# Reviewing a minibinder for the acetolactate synthase small subunit

A leucine near the start of a helix marks this site on the small subunit of bacterial acetolactate synthase. A proline and glycine loop leads into the helix, small side chains line its face, and a beta strand lies alongside. The structures here are computer models, and every effect on binding is an estimate that no experiment has checked.

Target sequence: MTIHKLEVLVENEPGVLARVAGLFARRTYNIDSLVVGPTENSKISKMIIGVSVEGHSLEQVIAQLDKLINVISIEEILDGAISNTKHDTQPDYQN

Starting minibinder, 76 residues: SLAAELEALAKERLAGVQPDLEIRVRRDGEYYVVRVVHEGREPLRVDDIVLGVNEVRKRLGIPEKKVNYELFNRPQ

Predicted starting complex, target first:
């Protein structure tokens, strides 16, 4: 059994945490830990989610979280390093 | 204090969610931090905990954006 840690930045709006929690409950993802705290921008909160995903892939968890409109970015925290698994909303760019 | 009132109401409201919850509330700057540690054998019921806290913070006039969380299954 493996616990994955995700750093999720969300807009600090009513109902966002409830939507995240409901998603995990509906999908039967077990939350081992959840820390929600402020960032330097009061409109953005940071969530550190420890999740057990037995029988599912972490990619599925990230894809579901990414569908929530208030989710700004998602990064996996790995032992000794931070993995950059980000929500990509910029399909192109120029110099 | 309002933090103590939130803690007391959260303890009362969450008693029906699952057993073996340790609940504390502290003030941290402009925020209230609700800390819940679960020591039972069942999965942590995060969705129900969040809903319950939202009910009691609303009764106290505390905006949702002023409440943060620290929820854990206590490691052995």
């Amino acid at each position: 059994m493996t616990i994955h840690k995700l750093e999720v930045l969300v807009e600090n709006e009513p109902g966002v945490l409830a939507r995240v929690a409901g998603l995990f409950a509906r999908r039967t993802y077990n939350i081992d830990s959840l820390v929600v705290g402020p960032t330097e921008n009061s409109k953005i909160s940071k969530m550190i989610i420890g999740v057990s995903v037995e029988g599912h892939s972490l990619e599925q968890v990230i894809a579901q979280l990414d569908k929530l409109i208030n989710v700004i970015s998602i990064e996996e925290i790995l032992d000794g390093a931070i993995s950059n698994t980000k929500h990509d909303t910029q399909p192109d760019y120029q110099n | 204090s309002l933090a103590a009132e939130l803690e007391a109401l959260a303890k009362e409201r969450l008693a029906g969610v699952q057993p073996d919850l340790e609940i504390r509330v502290r003030r941290d700057g402009e925020y209230y931090v609700v800390r819940v540690v679960h020591e039972g054998r069942e999965p942590l019921r995060v969705d129900d905990i969040v809903l319950g806290v939202n009910e009691v913070r609303k009764r106290l006039g505390i905006p949702e954006k002023k409440v943060n969380y620290e929820l854990f299954n206590r490691p052995q």

The binder's third strand pairs with the target's strand: binder Tyr69, Leu71 and Asn73 form backbone hydrogen bonds with target Val36, Leu34 and Asp32, respectively. From the binder's second helix, Val46 meets target Ile31, Asp47 meets target Ala21 and Ala25, and Val50 meets target Leu17 and Ala18. Binder Glu64 reaches the target's loop.

Every mutation is in the binder. Each round starts from the baseline, the best design so far, and is compared with it.

## Round 1: position 69

Put simply, tryptophan in place of Tyr69 leaves predicted binding about where it was. Either ring, projecting from the third strand, rests against target Leu17 and Val36, and the backbone bond to Val36 persists. Binder Val46 gains contact with target Ala21, without evident benefit. The baseline keeps tyrosine.

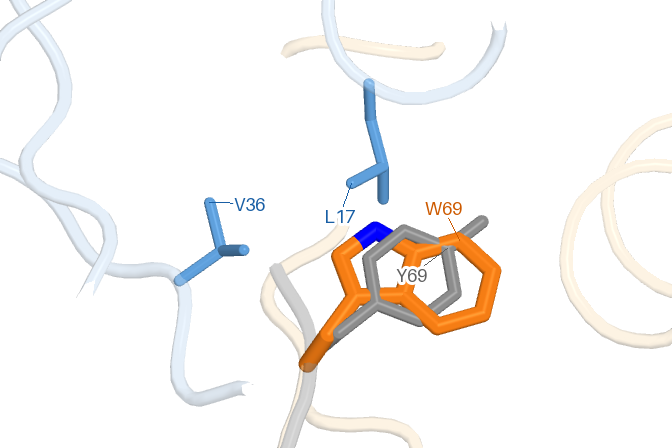
Tryptophan in place of Tyr69, with the old side chain gray, the new one orange, and target Leu17 and Val36 blue. Throughout, dashed lines are the polar contacts of just the one model drawn; the text counts only contacts that most of the models share.

## Round 2: position 15

I'd call serine in place of Ala15 neutral for predicted binding. Neither residue has a lasting target contact from this spot in the first helix, which probably explains the indifference. Binder Val46 again picks up target Ala21, and the baseline stands.

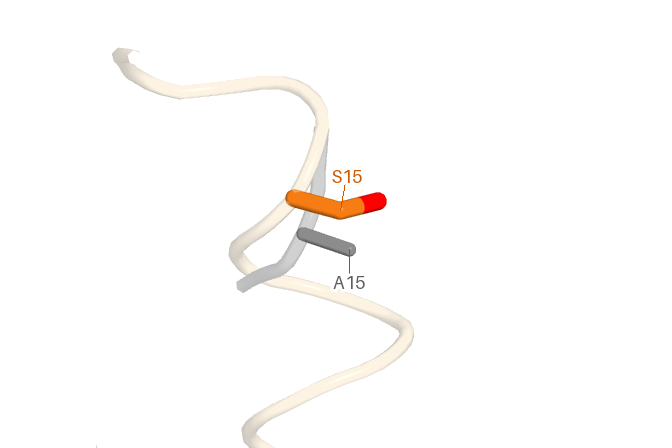
Serine in place of Ala15, with no target residue near enough to draw.

## Round 3: positions 64 and 70

Modelling valine in place of Glu64 with serine in place of Glu70 suggests far poorer binding. In the baseline, Glu64 lies against target Pro14 and hydrogen bonds to the backbone of target Gly15, while Glu70, in the third strand, only grazes target Leu34 and Val35. The variant cannot be placed reliably on the target. Valine's side chain cannot hydrogen bond, a plausible cost, but either mutation could be responsible. Neither is kept.

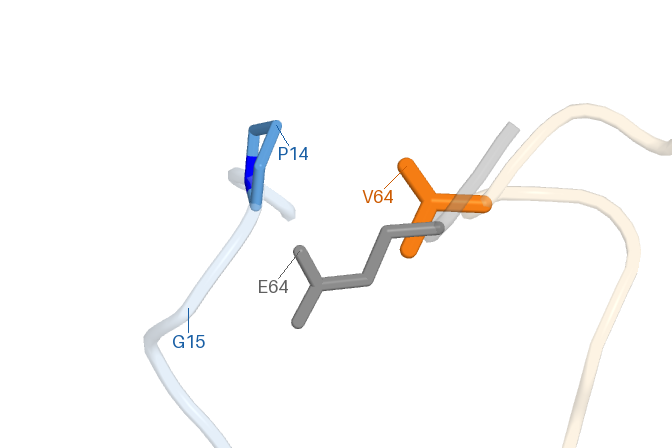
Valine in place of Glu64, beside target Pro14 and Gly15.

## Round 4: positions 43 and 72

The variant with leucine in place of Pro43 and aspartate in place of Phe72 is predicted to bind far worse than the baseline. Pro43, in a loop, touches target Asn30, and Phe72, in the third strand, covers target Ser33 and Val35. Neither replacement holds a steady contact, and the binder sits differently. Trading an aromatic cover for a small charged group seems costly, though the proline's share is unknown. Both mutations are dropped.

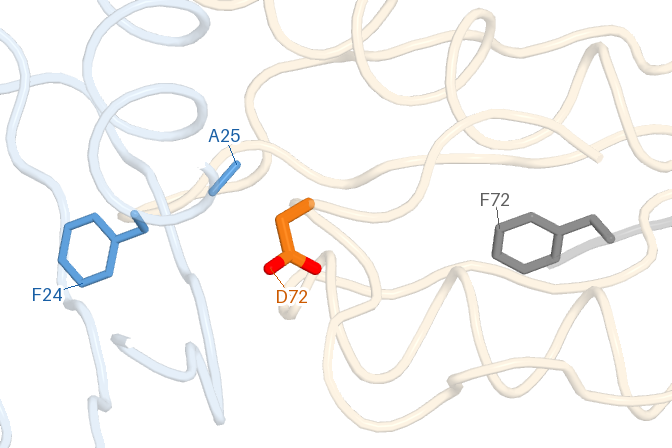
Aspartate in place of Phe72, with the old binder laid onto the new pose near target Phe24 and Ala25.

## Round 5: positions 31 and 69

Histidine in place of Tyr31 with lysine in place of Tyr69 is expected to make the binder stick far less tightly. In the baseline, Tyr31 leans from the second strand onto target Pro38, and Tyr69 covers target Leu17 and Val36. No trustworthy arrangement emerges for the variant. Both replacements are more polar, which probably suits these hydrocarbon partners poorly. Both tyrosines stay.

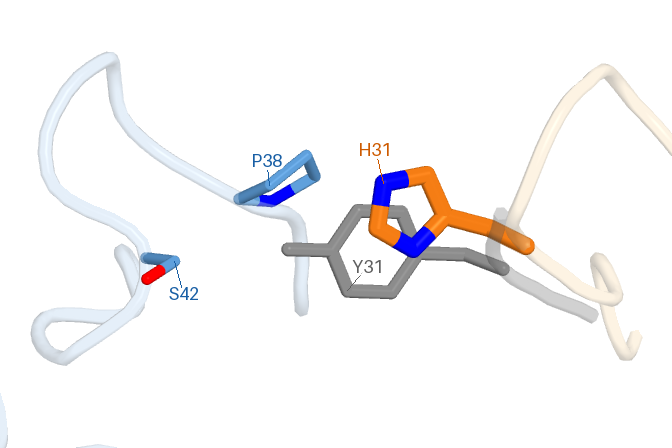
Histidine in place of Tyr31, laid onto the earlier pose near target Pro38 and Ser42.

## Round 6: position 70

I'd call aspartate in place of Glu70 a loser for predicted binding. Both acids only brush target Leu34 and Val35, but binder Phe72 loses contact with target Val35, while binder Val46 gains target Ala21. Aspartate generally suits beta strands less well than glutamate, so it may unsettle the pairing strand. Glutamate remains.

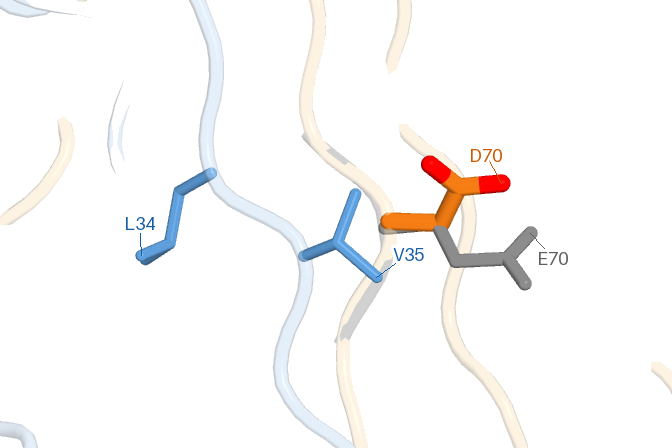
Aspartate in place of Glu70, beside target Leu34 and Val35.

## Round 7: position 47

Modelling tyrosine in place of Asp47 suggests better binding. From the second helix, aspartate reaches target Ala21 and Ala25; tyrosine keeps these and adds target Ala18 and Gly22. Such small residues leave a shallow, nonpolar helix face, which a broad ring probably covers better than a short, charged side chain. This variant becomes the baseline.

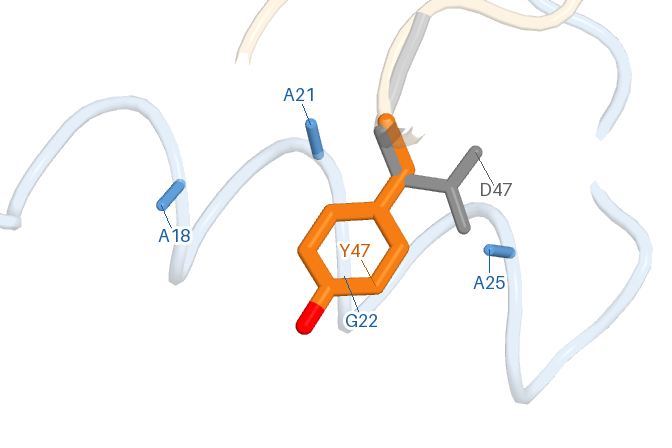
Tyrosine in place of Asp47, with target Ala18, Ala21, Gly22 and Ala25.

## Round 8: positions 64 and 70

With arginine in place of Glu64 and proline in place of Glu70, computed binding is judged far worse than the baseline's. The model finds no dependable pose. Arginine reverses the charge beside target Pro14 and Gly15, while proline removes a backbone hydrogen bond donor and could distort the strand beside target Leu34 and Val35. Either might account for the loss, and neither is kept.

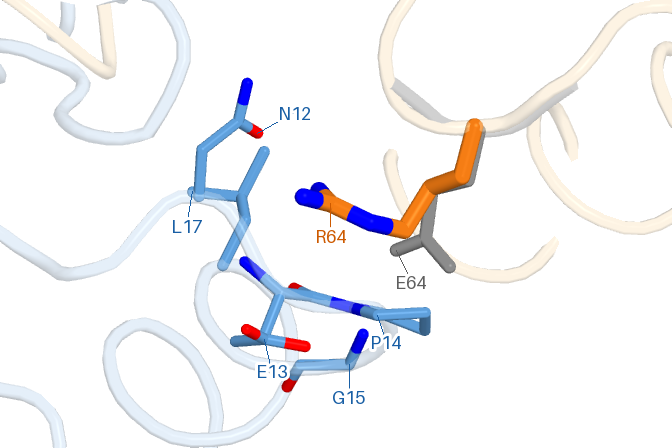
Arginine in place of Glu64, laid onto the earlier pose near target Asn12, Glu13, Pro14, Gly15 and Leu17.

## Round 9: positions 39 and 69

Put simply, arginine in place of Glu39 with tryptophan in place of Tyr69 is predicted to make the binder stick more tightly. Loop position 39 has no lasting target contact before or after. Trp69 retains tyrosine's packing against target Leu17 and Val36, along with the backbone bond. Binder Pro43 loosens from target Asn30, and binder Asn68 from target Val36.

These contacts do not explain the gain. Tryptophan alone is neutral in round 1, but on a different baseline, and arginine is untested alone, so the credit belongs to the pair. Both join Tyr47 in the new baseline.

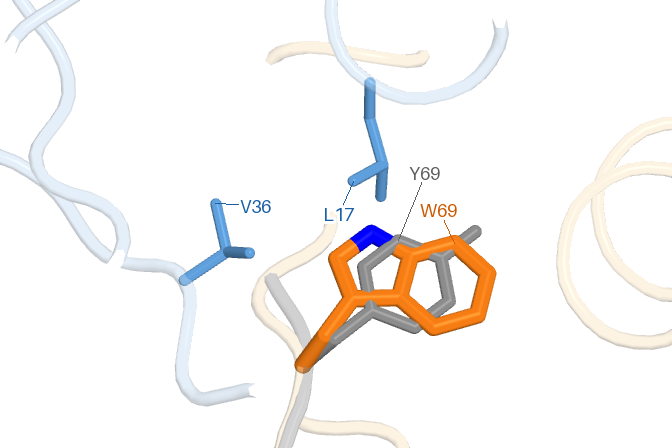
Tryptophan in place of Tyr69, beside target Leu17 and Val36.

## Round 10: positions 44 and 69

I'd call phenylalanine in place of Leu44 with histidine in place of Trp69 a heavy loser for predicted binding. In the baseline, Leu44 skims target Ile31 from a loop, and Trp69 covers target Leu17 and Val36. The variant's placement is uncertain. Histidine may be too small and polar for that patch, or phenylalanine may crowd the loop. The baseline holds.

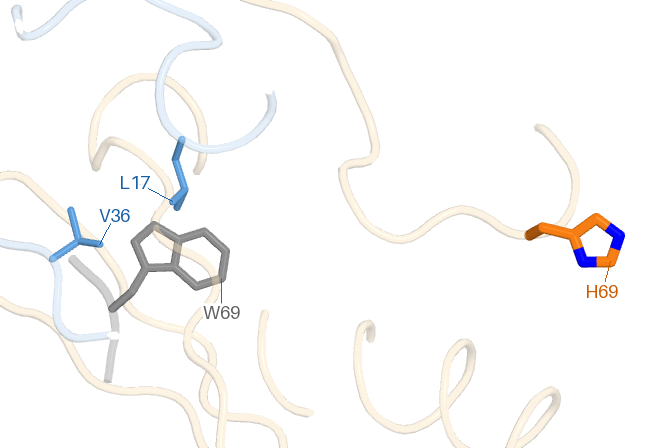
Histidine in place of Trp69, laid onto the earlier pose near target Leu17 and Val36.

## Round 11: position 47

Modelling phenylalanine in place of Tyr47 suggests essentially unchanged binding. The ring still spans target Ala18, Ala21, Gly22 and Ala25. Since only the hydroxyl is removed, the benefit in round 7 probably owes little to that group. Tyrosine stays in the baseline.

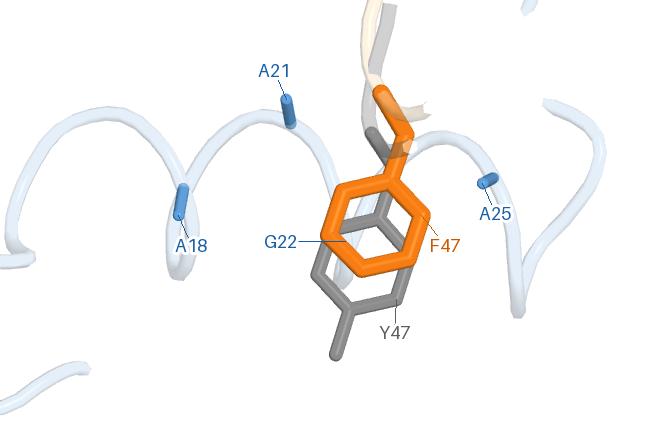
Phenylalanine in place of Tyr47, with target Ala18, Ala21, Gly22 and Ala25.

## Round 12: position 51

The variant with isoleucine in place of Leu51 is judged about equivalent to the baseline in predicted binding. Both side chains make only glancing contact with target Ala18 from the second helix, so their branching seems to matter little. Leucine is retained.

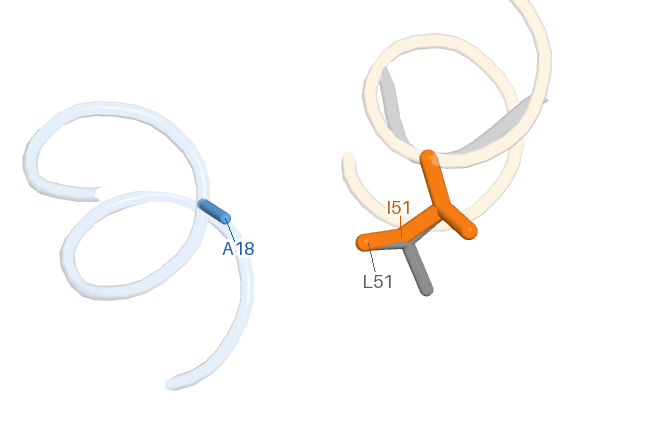
Isoleucine in place of Leu51, near target Ala18.

## Round 13: position 71

Asparagine in place of Leu71 is expected to make the binder stick far less tightly. Leu71 forms a backbone hydrogen bond with target Leu34, and the variant has no reliable docking position. Asparagine could in principle make the same bond, so that contact alone does not explain the loss. A polar residue with little preference for strands may destabilize the pairing edge. Leucine stays.

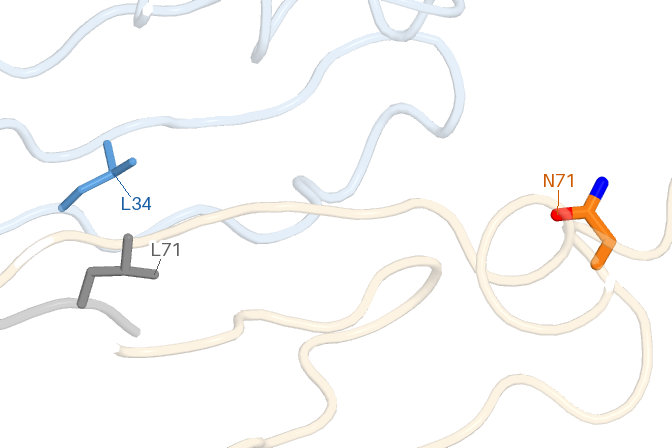
Asparagine in place of Leu71, laid onto the earlier pose beside target Leu34.

## Round 14: positions 64 and 71

I'd call valine in place of Glu64 with tyrosine in place of Leu71 a large loss for predicted binding. Val64 still touches target Pro14 but lacks the hydrogen bond to target Gly15. Tyr71 keeps the backbone bond to target Leu34 and also presses against that residue. The missing loop bond is a reasonable suspect, consistent with round 3, although tyrosine's bulk could contribute. Neither is carried forward.

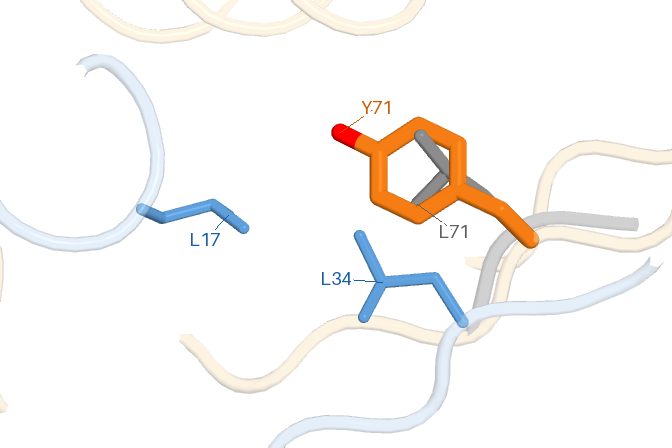
Tyrosine in place of Leu71, with the old binder laid onto the new pose near target Leu17 and Leu34.

## Round 15: position 16

Modelling arginine in place of Gly16 suggests much the same binding. Neither residue settles against the target, and as in round 2, this part of the first helix appears too remote to matter. The baseline keeps glycine.

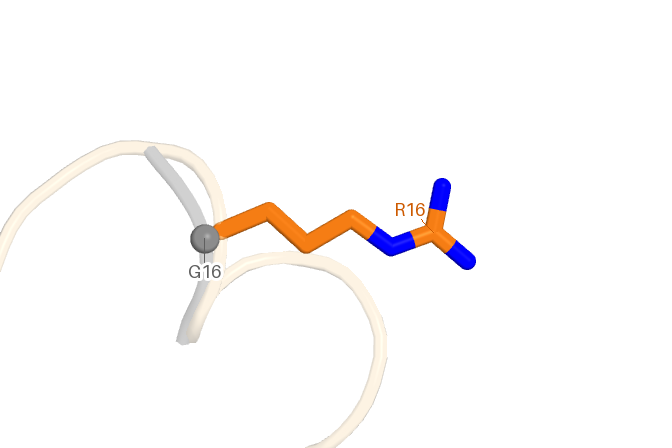
Arginine in place of Gly16, with no target residue near enough to draw.

## Round 16: positions 47 and 73

With valine in place of Tyr47 and lysine in place of Asn73, computed binding is judged worse than the baseline's. Val47 reaches only target Ala21, giving up target Ala18, Gly22 and Ala25; binder Val46 also gains target Ala21. Lys73 preserves asparagine's backbone bond and packing with target Asp32. Reduced coverage of the helix is the likelier cause, though the mutations are not tested separately. Both are dropped.

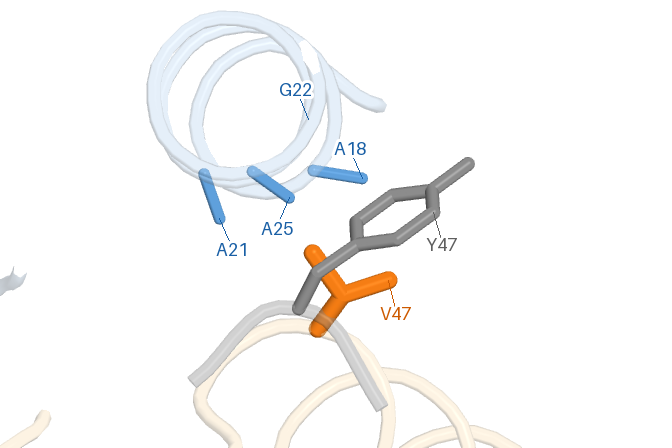
Valine in place of Tyr47, with target Ala18, Ala21, Gly22 and Ala25.

## Round 17: positions 50 and 69

Put simply, tyrosine in place of Val50 with isoleucine in place of Trp69 makes the predicted hold far weaker. Tyr50 still meets target Leu17 and Ala18. Ile69 keeps target Leu17 and the backbone bond to target Val36, but no longer packs against that valine.

Elsewhere, binder Glu64 loses its bond to target Gly15, and binder Asn68 leaves target Gly37. Binder Glu70 gains packing with target Val35, and binder Arg74 a hydrogen bond to the backbone of target Asp32. Reshaping both side chains around target Leu17 may shift the binder away from the target's loop. The baseline is unchanged.

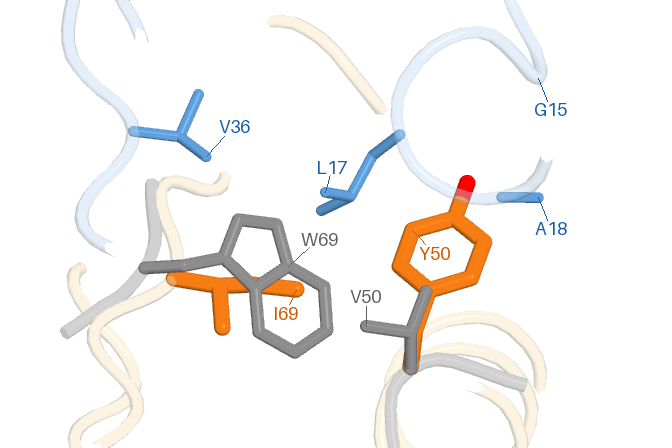
Isoleucine in place of Trp69 and tyrosine in place of Val50, with target Gly15, Leu17, Ala18 and Val36.

## Round 18: positions 43 and 64

I'd call arginine in place of Pro43 with tyrosine in place of Glu64 neutral for predicted binding. Pro43 only brushes target Asn30 in this baseline, and Arg43 likewise grazes target Thr28 and Asn30. Tyr64 gives up the bond to target Gly15, but bonds to the backbones of target Glu13 and Leu17 and rests against target Glu13 and Pro14. Binder Lys65 also reaches target Asn12. The new contacts may offset the lost one. Neither mutation is adopted.

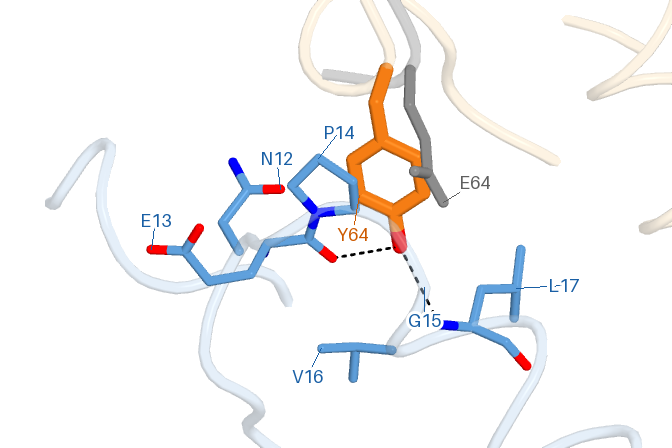
Tyrosine in place of Glu64, with target Asn12 through Leu17.

## The overall best design and what the target wants

The best design is the round 9 variant, with tyrosine in place of Asp47, arginine in place of Glu39 and tryptophan in place of Tyr69. It is predicted to bind far better than the start, and its interface is modelled with confidence.

Final sequence: SLAAELEALAKERLAGVQPDLEIRVRRDGEYYVVRVVHRGREPLRVYDIVLGVNEVRKRLGIPEKKVNWELFNRPQ

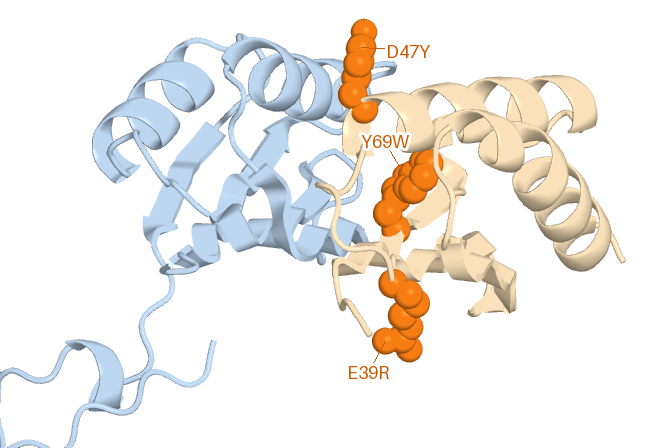
The whole final complex, with the target pale blue, the binder pale orange and side chains that differ from the start as orange spheres.

The predictions favor a binder strand that pairs with target Val36, Leu34 and Asp32 through positions 69, 71 and 73. Although these bonds use the backbone, side chains still matter: leucine fares far better than asparagine at 71, and glutamate better than aspartate at 70.

They also favor aromatic rings over the target's nonpolar patches. The clearest case is tyrosine or phenylalanine at binder position 47, across target Ala18, Ala21, Gly22 and Ala25. Tyrosine or tryptophan at 69 covers target Leu17 and Val36. Binder Tyr31, Val46, Val50 and Phe72 supply the surrounding packing, though their individual contributions are untested. At binder position 64, the models appear to prefer a side chain that hydrogen bonds to the target backbone around Pro14, as glutamate and tyrosine do.

The choices to avoid, on these predictions, are aspartate at binder positions 47 or 70 and asparagine at 71. Valine at 47, valine or arginine at 64, lysine, histidine or isoleucine at 69, proline at 70 and aspartate at 72 also warrant caution, though each is seen only alongside another mutation.